# Side-chain replacements in a minibinder against a Lentzea DUF4265 protein

Target, a DUF4265 domain-containing protein from Lentzea (possibly one domain of it): MIGNMSSARTVILIVAGHKRNGEPSFEELLVDDLTGGRYHVVAAPGLAGGIAAGDVIAYDEGKRTFEVVERGGNLCVQLYGPHQVTKELVAEVNRLGGTFDGATELNSVYSIPVTATFPVVEKLFRDFVTAWPGTDWYFGNVYDPADDETPLNWWVKQ

Starting binder, 74 residues: SSIVEVILIFFEKYPDLKDDVIEALIEKYGGSKEDYKGLDDEELAEKFGIRIIKILYKNLPEEMEEVAKEVKNQ

Backbone model:
């Protein structure tokens, strides 16, 4: 018998930050369980940095931290501020091969293949925030989340 | 409404939490307490808006969710 492995879709908690009492705060992350502490990221997180949909992570269940072990090739774009997730924005994201991955009250998140190129993705979100004054956008997985300055360079061809 | 306005609303509602935000800015991005405290709330929000919003969601999520709901309903 030849069996097909199908990943189990689930939600895990990952550390997003630390509260003033020192306790961690958490974010839900939608994943497929690959067993062995490995997960395939289904939707990019809105707060935690360094990952996007399509990545494979090694998850430390005790600390609720992760390490990316395989890049899925998507840029994570995080929008902040008062805005609506418009059908027009989602359609443009989809045209670039990307997805709308979720929203909270003042935040929405998208995954877009890096093959769409940085200038194209940057223009899309620059135009959007121009139309929604008081919003801003950020790549969630281009810079090291520890400093938001050091490039991760996972998109650089060898 | 704007990232600056959200931050100003947060600091007005939770003035005792401003020091926690400044400590988090220092921890992650460096700088001195004097550098941040030398700015009034509007200057601080204008210069560091997205960094502050991320800190609010990550470190002060219950307070930030309350403020975010109030702003969204305006």
């Amino acid at each position: 018998m030849i069996g097909n492995m199908s990943s189990a879709r689930t939600v895990i908690l990952i550390v997003a930050g630390h509260k003033r009492n020192g306790e961690p705060s958490f974010e839900e992350l939608l994943v497929d369980d690959l067993t062995g502490g490995r997960y395939h990221v289904v939707a990019a997180p809105g707060l935690a940095g360094g990952i996007a949909a399509g990545d494979v992570i090694a998850y430390d269940e005790g600390k609720r931290t992760f390490e990316v072990v395989e890049r899925g090739g998507n840029l994570c774009v995080q929008l902040y501020g008062p805005h609506q997730v418009t059908k027009e924005l989602v359609a443009e994201v989809n045209r670039l091969g990307g997805t709308f991955d979720g929203a909270t009250e003042l935040n929405s998140v998208y995954s877009i293949p890096v093959t769409a190129t940085f200038p194209v993705v940057e223009k899309l979100f620059r135009d959007f925030v121009t139309a929604w004054p008081g919003t801003d956008w950020y790549f969630g997985n281009v810079y090291d989340p520890a400093d938001d300055e050091t490039p991760l360079n996972w998109w650089v061809k060898q | 409404s704007s990232i600056v306005e959200v931050i100003l609303i947060f600091f007005e509602k939770y003035p005792d939490l401003k020091d926690d935000v400044i400590e988090a800015l220092i921890e992650k991005y460096g700088g001195s307490k004097e550098d941040y405290k030398g700015l009034d709330d509007e200057e601080l929000a204008e210069k560091f808006g997205i960094r502050i919003i991320k800190i609010l969601y990550k470190n002060l999520p219950e307070e930030m969710e309350e403020v975010a709901k109030e702003v969204k309903n305006q």

The target site includes a largely nonpolar patch (Leu47, Tyr80, Leu106, Tyr138), a loop carrying Lys19 and Arg20, and an acidic loop carrying Asp148. The binder meets it with helices 1, 2, 4 and 5. All structures and binding outcomes here are computed, not measured. Each mutant is built on the running best, initially the starting binder.

## The charged loops and the binder's N-terminus

D20N+K28D+K54E alters binder Asp20, which rests against target Arg20, and two lysines that form salt bridges with target Asp148. Lys28 also hydrogen-bonds to the backbone of target Pro145. From what the model says, the combination likely diminishes binding greatly. No reliable pose emerges, plausibly because two carboxylates now face the acidic loop.

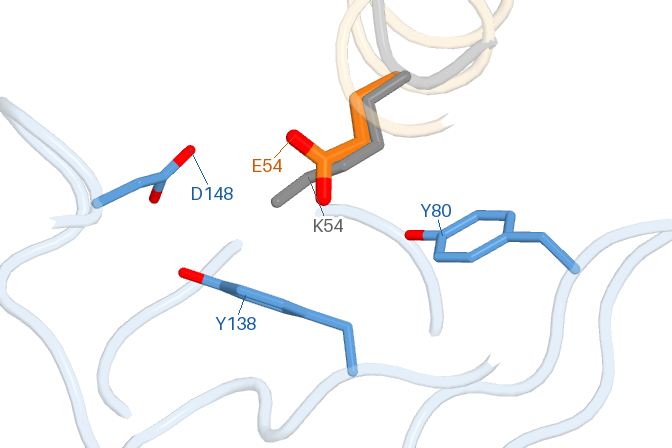
K54E, laid onto the earlier design's pose, near target Tyr80, Tyr138 and Asp148, with the old side chain gray, the new one orange and target residues blue. Here and below, any dashes link polar atoms that lie close in one sampled model; the description keeps to bonds found in a majority of the models.

In S2D+I3L, binder Ser2 starts against target Gly134, while Ile3 shares a backbone hydrogen bond with that glycine and contacts target Tyr80, Thr135 and Asp136. The complex is likely looser than with the running best, and its geometry is uncertain. Leucine's different branching or the added charge may disturb this close backbone approach.

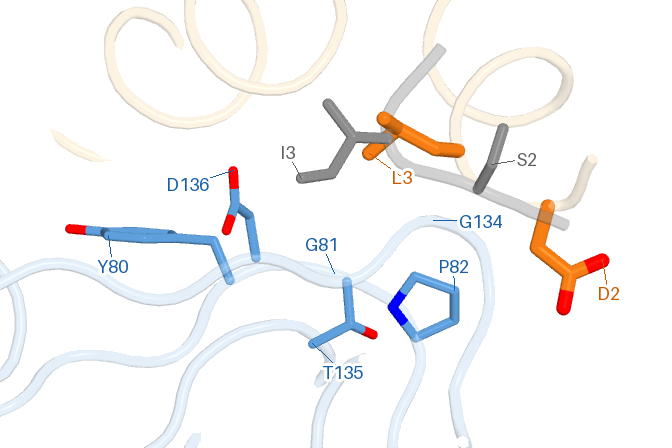
S2D and I3L with target Tyr80, Gly134, Thr135 and Asp136.

D20F+E62Q replaces the binder acids beside target Arg20 and Lys19, the latter held in a salt bridge. All told, the variant is predicted to bind more weakly. It cannot be placed with confidence, but losing negative charge opposite a basic loop is a reasonable explanation.

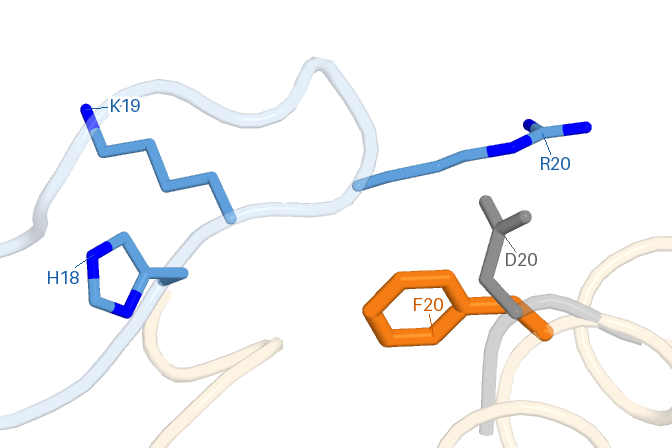
D20F beside target His18, Lys19 and Arg20.

## Helix 4 and the central patch

I53Y+K54F changes binder Ile53, which lies on target Tyr80, and Lys54, the partner of target Asp148. Against the target, this form is expected to perform worse than the running best. The pose is unresolved. Two rings may crowd the patch, and phenylalanine cannot form the salt bridge.

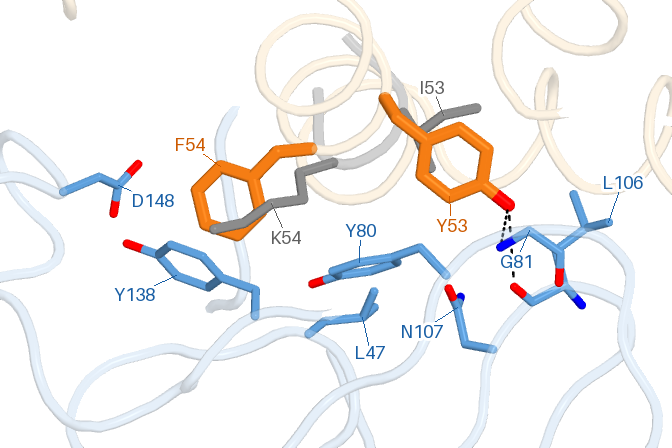
I53Y and K54F among target Tyr80, Leu106, Tyr138 and Asp148.

In R51M+K58E, binder Arg51 only grazes target Glu149, whereas Lys58 contacts target Ala16 and Leu47 and hydrogen-bonds through its backbone to target Ser25. Predicted affinity, with the running best as reference, decreases sharply. No dependable complex results. Glutamate may be too polar for the place where lysine's aliphatic stem lies.

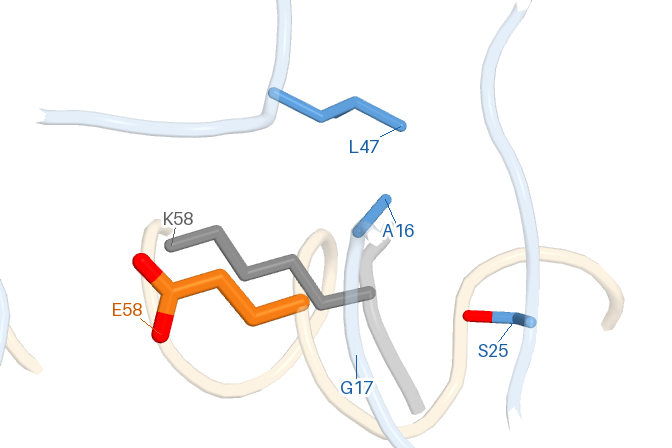
K58E with target Ala16, Gly17, Ser25 and Leu47.

I53E+N59Q alters the binder residues resting on target Tyr80 and His18, respectively. The model indicates that it likely diminishes binding, and offers no trustworthy pose. A charge against the aromatic patch seems a likelier cause than the lengthened amide.

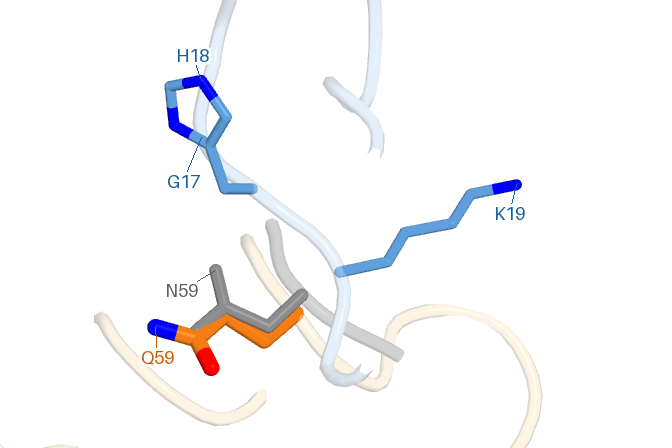
N59Q beside target Gly17, His18 and Lys19.

D20N+K58E pairs replacements of binder Asp20, at target Arg20, and Lys58, at target Ala16, Ser25 and Leu47. The complex is likely much looser than with the running best, and its arrangement is unclear. Both mutants bearing K58E fare badly, although D20N also occurs in another heavy loss, so neither is isolated.

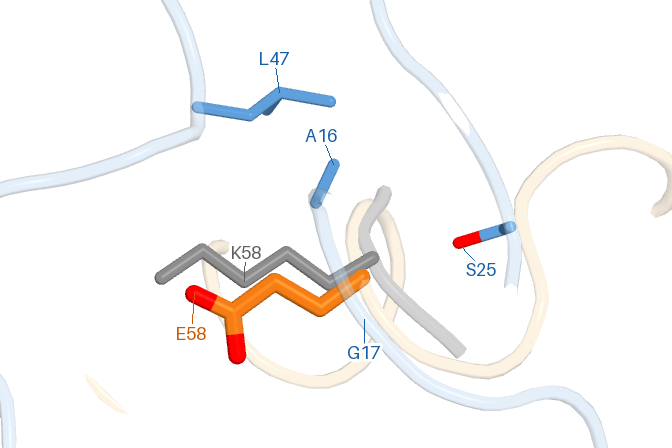
K58E near target Ala16, Ser25 and Leu47.

D35E+K54R changes binder Asp35, in helix 3 with no steady target contact, and Lys54, bridged to target Asp148. Overall, the variant is predicted to bind much more strongly and becomes the running best. Arg54 keeps the bridge and adds packing on target Tyr80 and Tyr138, while binder Leu60 leaves target Arg20. A flat guanidinium group suits aromatic neighbours, and Glu35 still makes no steady contact, so arginine is the probable, though unisolated, cause.

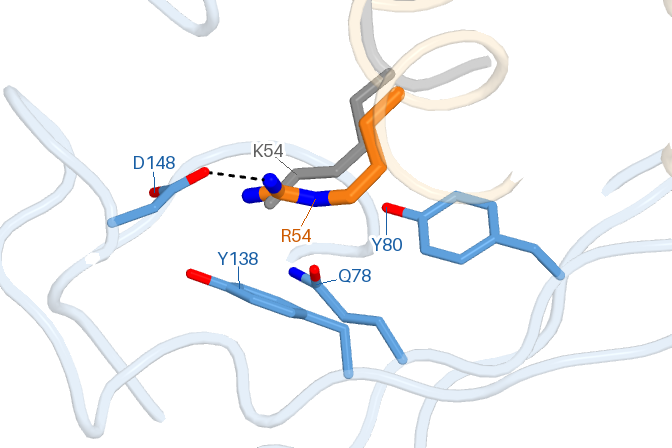
K54R with target Gln78, Tyr80, Tyr138 and Asp148.

In S1I+Y57V, binder Ser1 barely reaches target Pro82 and Pro133, and Tyr57 lies on target Leu47 and Tyr80. This form is computed to perform on a par with the running best and is not retained. Ile1 packs on Pro82, but Val57 keeps only Leu47, and binder Ile50 loses target Trp137. Gains and losses may cancel.

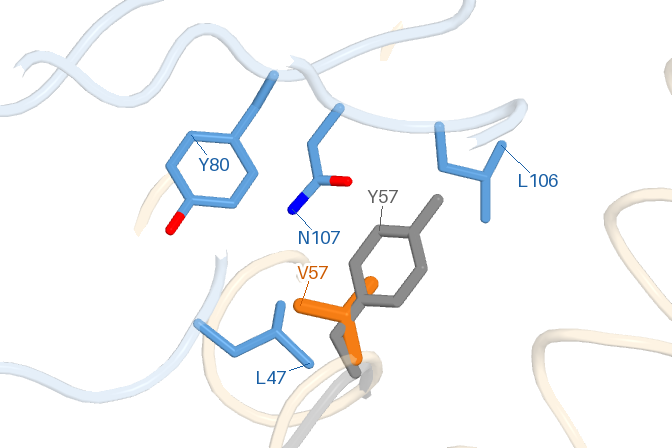
Y57V among target Leu47, Tyr80, Leu106 and Asn107.

I50L+I53M replaces binder Ile50, on target Tyr80, Asp136 and Trp137, and Ile53, on Tyr80. Modelled affinity increases, and both replacements are carried forward. Leu50 trades Trp137 for target Tyr138, and Met53 shifts to target Leu106. Side chains without β-branching may fit this surface more easily, and they also suit a helix.

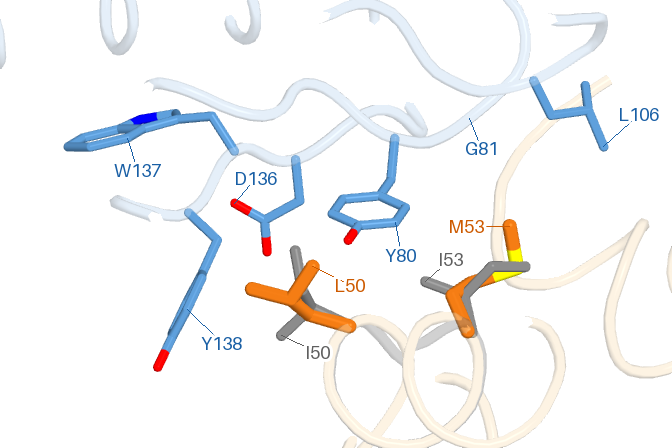
I50L and I53M with target Tyr80, Leu106, Asp136, Trp137 and Tyr138.

K58I+N59E+P61K alters binder Lys58, which touches target Ala16, Ser25 and Leu47 and now also bonds to the Leu47 backbone, along with Asn59 on target His18 and Pro61 on Ser25. According to the model, it likely has no effect on binding, and the running best stands. Ile58 keeps Ala16 and the Ser25 bond and adds target Gly17, Glu59 meets target Lys19, and Lys61 takes over Leu47 while bonding to the backbone of target Phe26. Binder Ser1 and Tyr57 also gain contacts. Position 58 apparently can do without a positive charge, at least with this compensation.

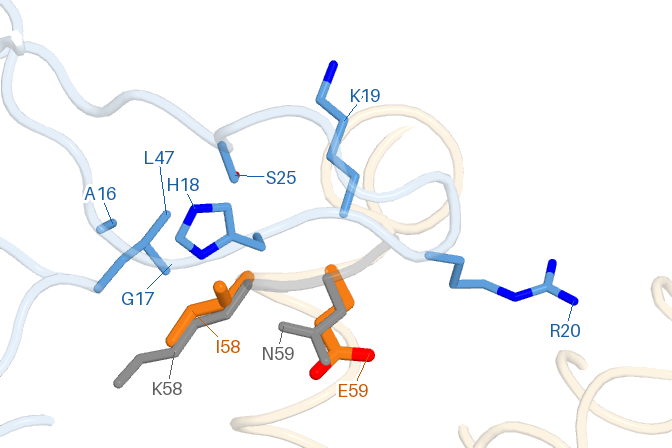
K58I and N59E with target Ala16, Gly17, His18, Lys19, Ser25 and Leu47.

## The central patch and its flanking helices

L17I+M53Q+R54E changes binder Leu17 at target Arg20, Met53 at target Leu106, and Arg54 at target Tyr80, Tyr138 and Asp148. The complex is likely far looser than with the running best, and no clear pose is found. Glu54 would repel Asp148, and Gln53 would make a nonpolar contact polar.

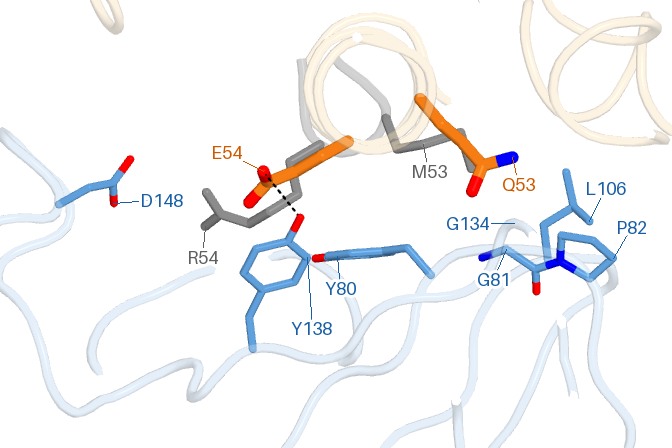
M53Q and R54E with target Tyr80, Leu106, Tyr138 and Asp148.

V6Y+R54Y+P61I replaces binder Val6, against target Pro82 and Leu106, Arg54, between the target tyrosines and Asp148, and Pro61, on target Ser25. Taken together, the variant is predicted to bind far more weakly. Its placement is undetermined. Tyrosine may be too large at position 6, and it supplies no charge at 54.

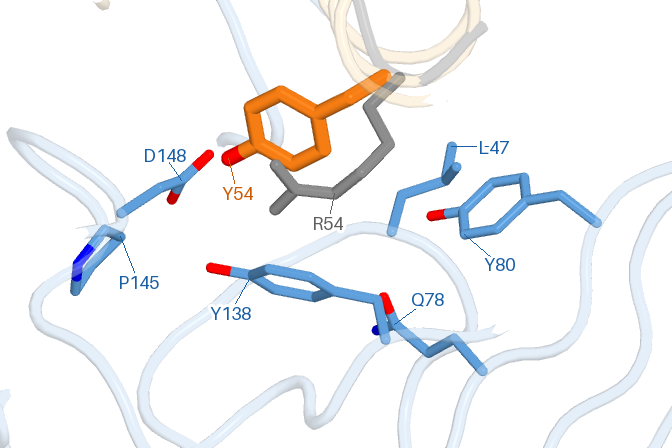
R54Y, laid onto the earlier design's pose, near target Tyr80, Tyr138 and Asp148.

V6K+E62K puts lysines in place of binder Val6, on target Pro82 and Leu106, and Glu62, paired with target Lys19. This form is expected to perform much worse than the running best. The model settles on no pose, perhaps because one lysine meets a nonpolar surface and the other a like charge.

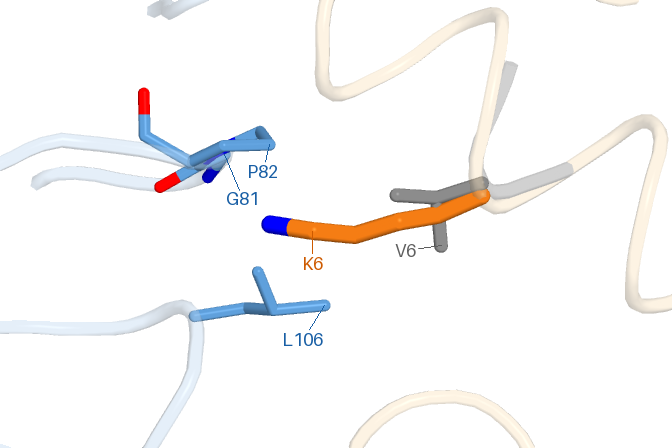
V6K, laid onto the earlier design's pose, near target Gly81, Pro82 and Leu106.

R54Y+N59D+E62K alters binder Arg54 and Glu62, bridged to target Asp148 and Lys19, and Asn59, on target His18. Relative to the running best, predicted affinity falls steeply. There is no credible pose, and losing both salt bridges could suffice to explain the result, whatever Asp59 contributes.

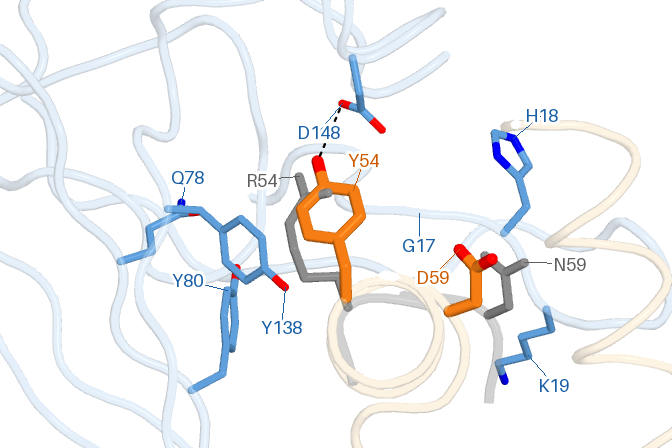
R54Y and N59D with target His18, Lys19, Tyr80, Tyr138 and Asp148.

In S2K+A68G, binder Ser2 touches target Gly134, and Ala68 touches target Glu105 and Leu106. By the model's account, the pair likely diminishes binding markedly. Lys2 moves to target Pro82, and Gly68 scarcely reaches its former partners. Binder Ile3, Leu50 and Lys58 lose contacts with target Asp136, Tyr138 and the Leu47 backbone, respectively. Glycine may destabilize helix 5, or lysine may displace the N-terminus.

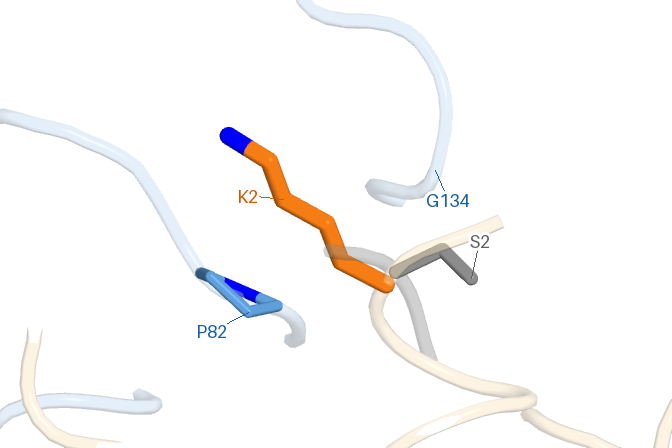
S2K beside target Pro82 and Gly134.

S1M+Y57L+N59E changes binder Ser1, just brushing target Pro82 and Pro133, Tyr57, on target Leu47 and Tyr80, and Asn59, on target His18. The complex is likely tighter than with the running best, and all three replacements are kept. Met1 packs on Pro82, Leu57 adds target Leu106, and Glu59 keeps His18 while forming a salt bridge with target Arg20. Arg20 also gains binder Glu27, but loses Leu17 and its bridge to Asp20. Binder Met53 and Val71 gain Tyr80 and Pro82, while Lys58 leaves target Ala16. Leucine may span the patch better than the shorter valine, but credit cannot be divided, and N59E also appears in a neutral mutant.

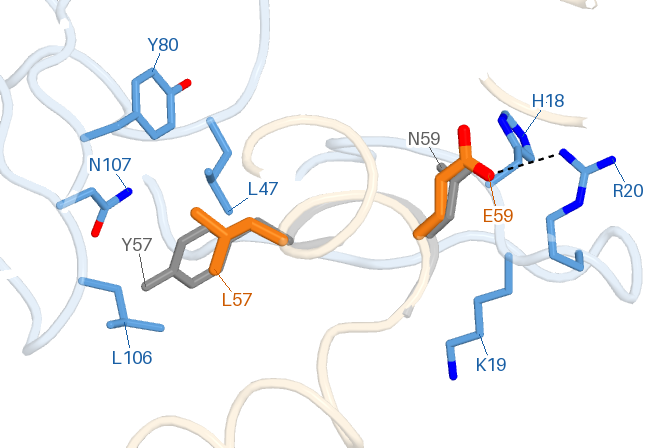
Y57L and N59E with target His18, Arg20, Leu47, Tyr80 and Leu106.

## The interface as a whole

The overall best carries S1M+D35E+I50L+I53M+K54R+Y57L+N59E. It is predicted to bind far better than the starting binder, with a confidently modelled interface.

Its sequence: MSIVEVILIFFEKYPDLKDDVIEALIEKYGGSKEEYKGLDDEELAEKFGLRIMRILLKELPEEMEEVAKEVKNQ

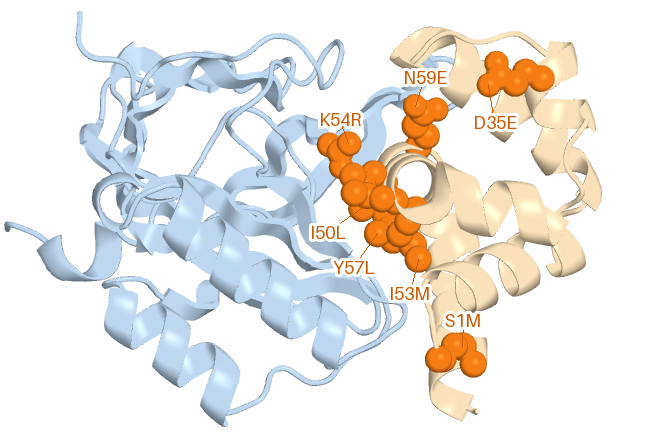
The final complex, with the target pale blue, the binder pale orange and side chains that differ from the start as orange spheres.

Although no replacement is tested alone, the predictions favor flexible nonpolar side chains at binder positions 50, 53 and 57, covering target Tyr80, Leu47 and Leu106. Binder Arg54 joins this patch to target Asp148, which Lys28 and Tyr29 also engage. Ile3 and Val6 seat helix 1 near target Gly134 and Pro82, with Met1 adding contact at the proline. Acids at binder positions 20, 27, 59 and 62 complement target Lys19 and Arg20, and position 58 appears to suit a side chain with a nonpolar stem.

The predictions disfavor mutants with acidic or aromatic residues at binder position 54, polar or aromatic ones at 53, glutamate at 58, tyrosine or lysine at 6, or no negative charge at 20 or 62. Charges at position 2 and glycine at 68 also appear only in mutants predicted to bind more weakly.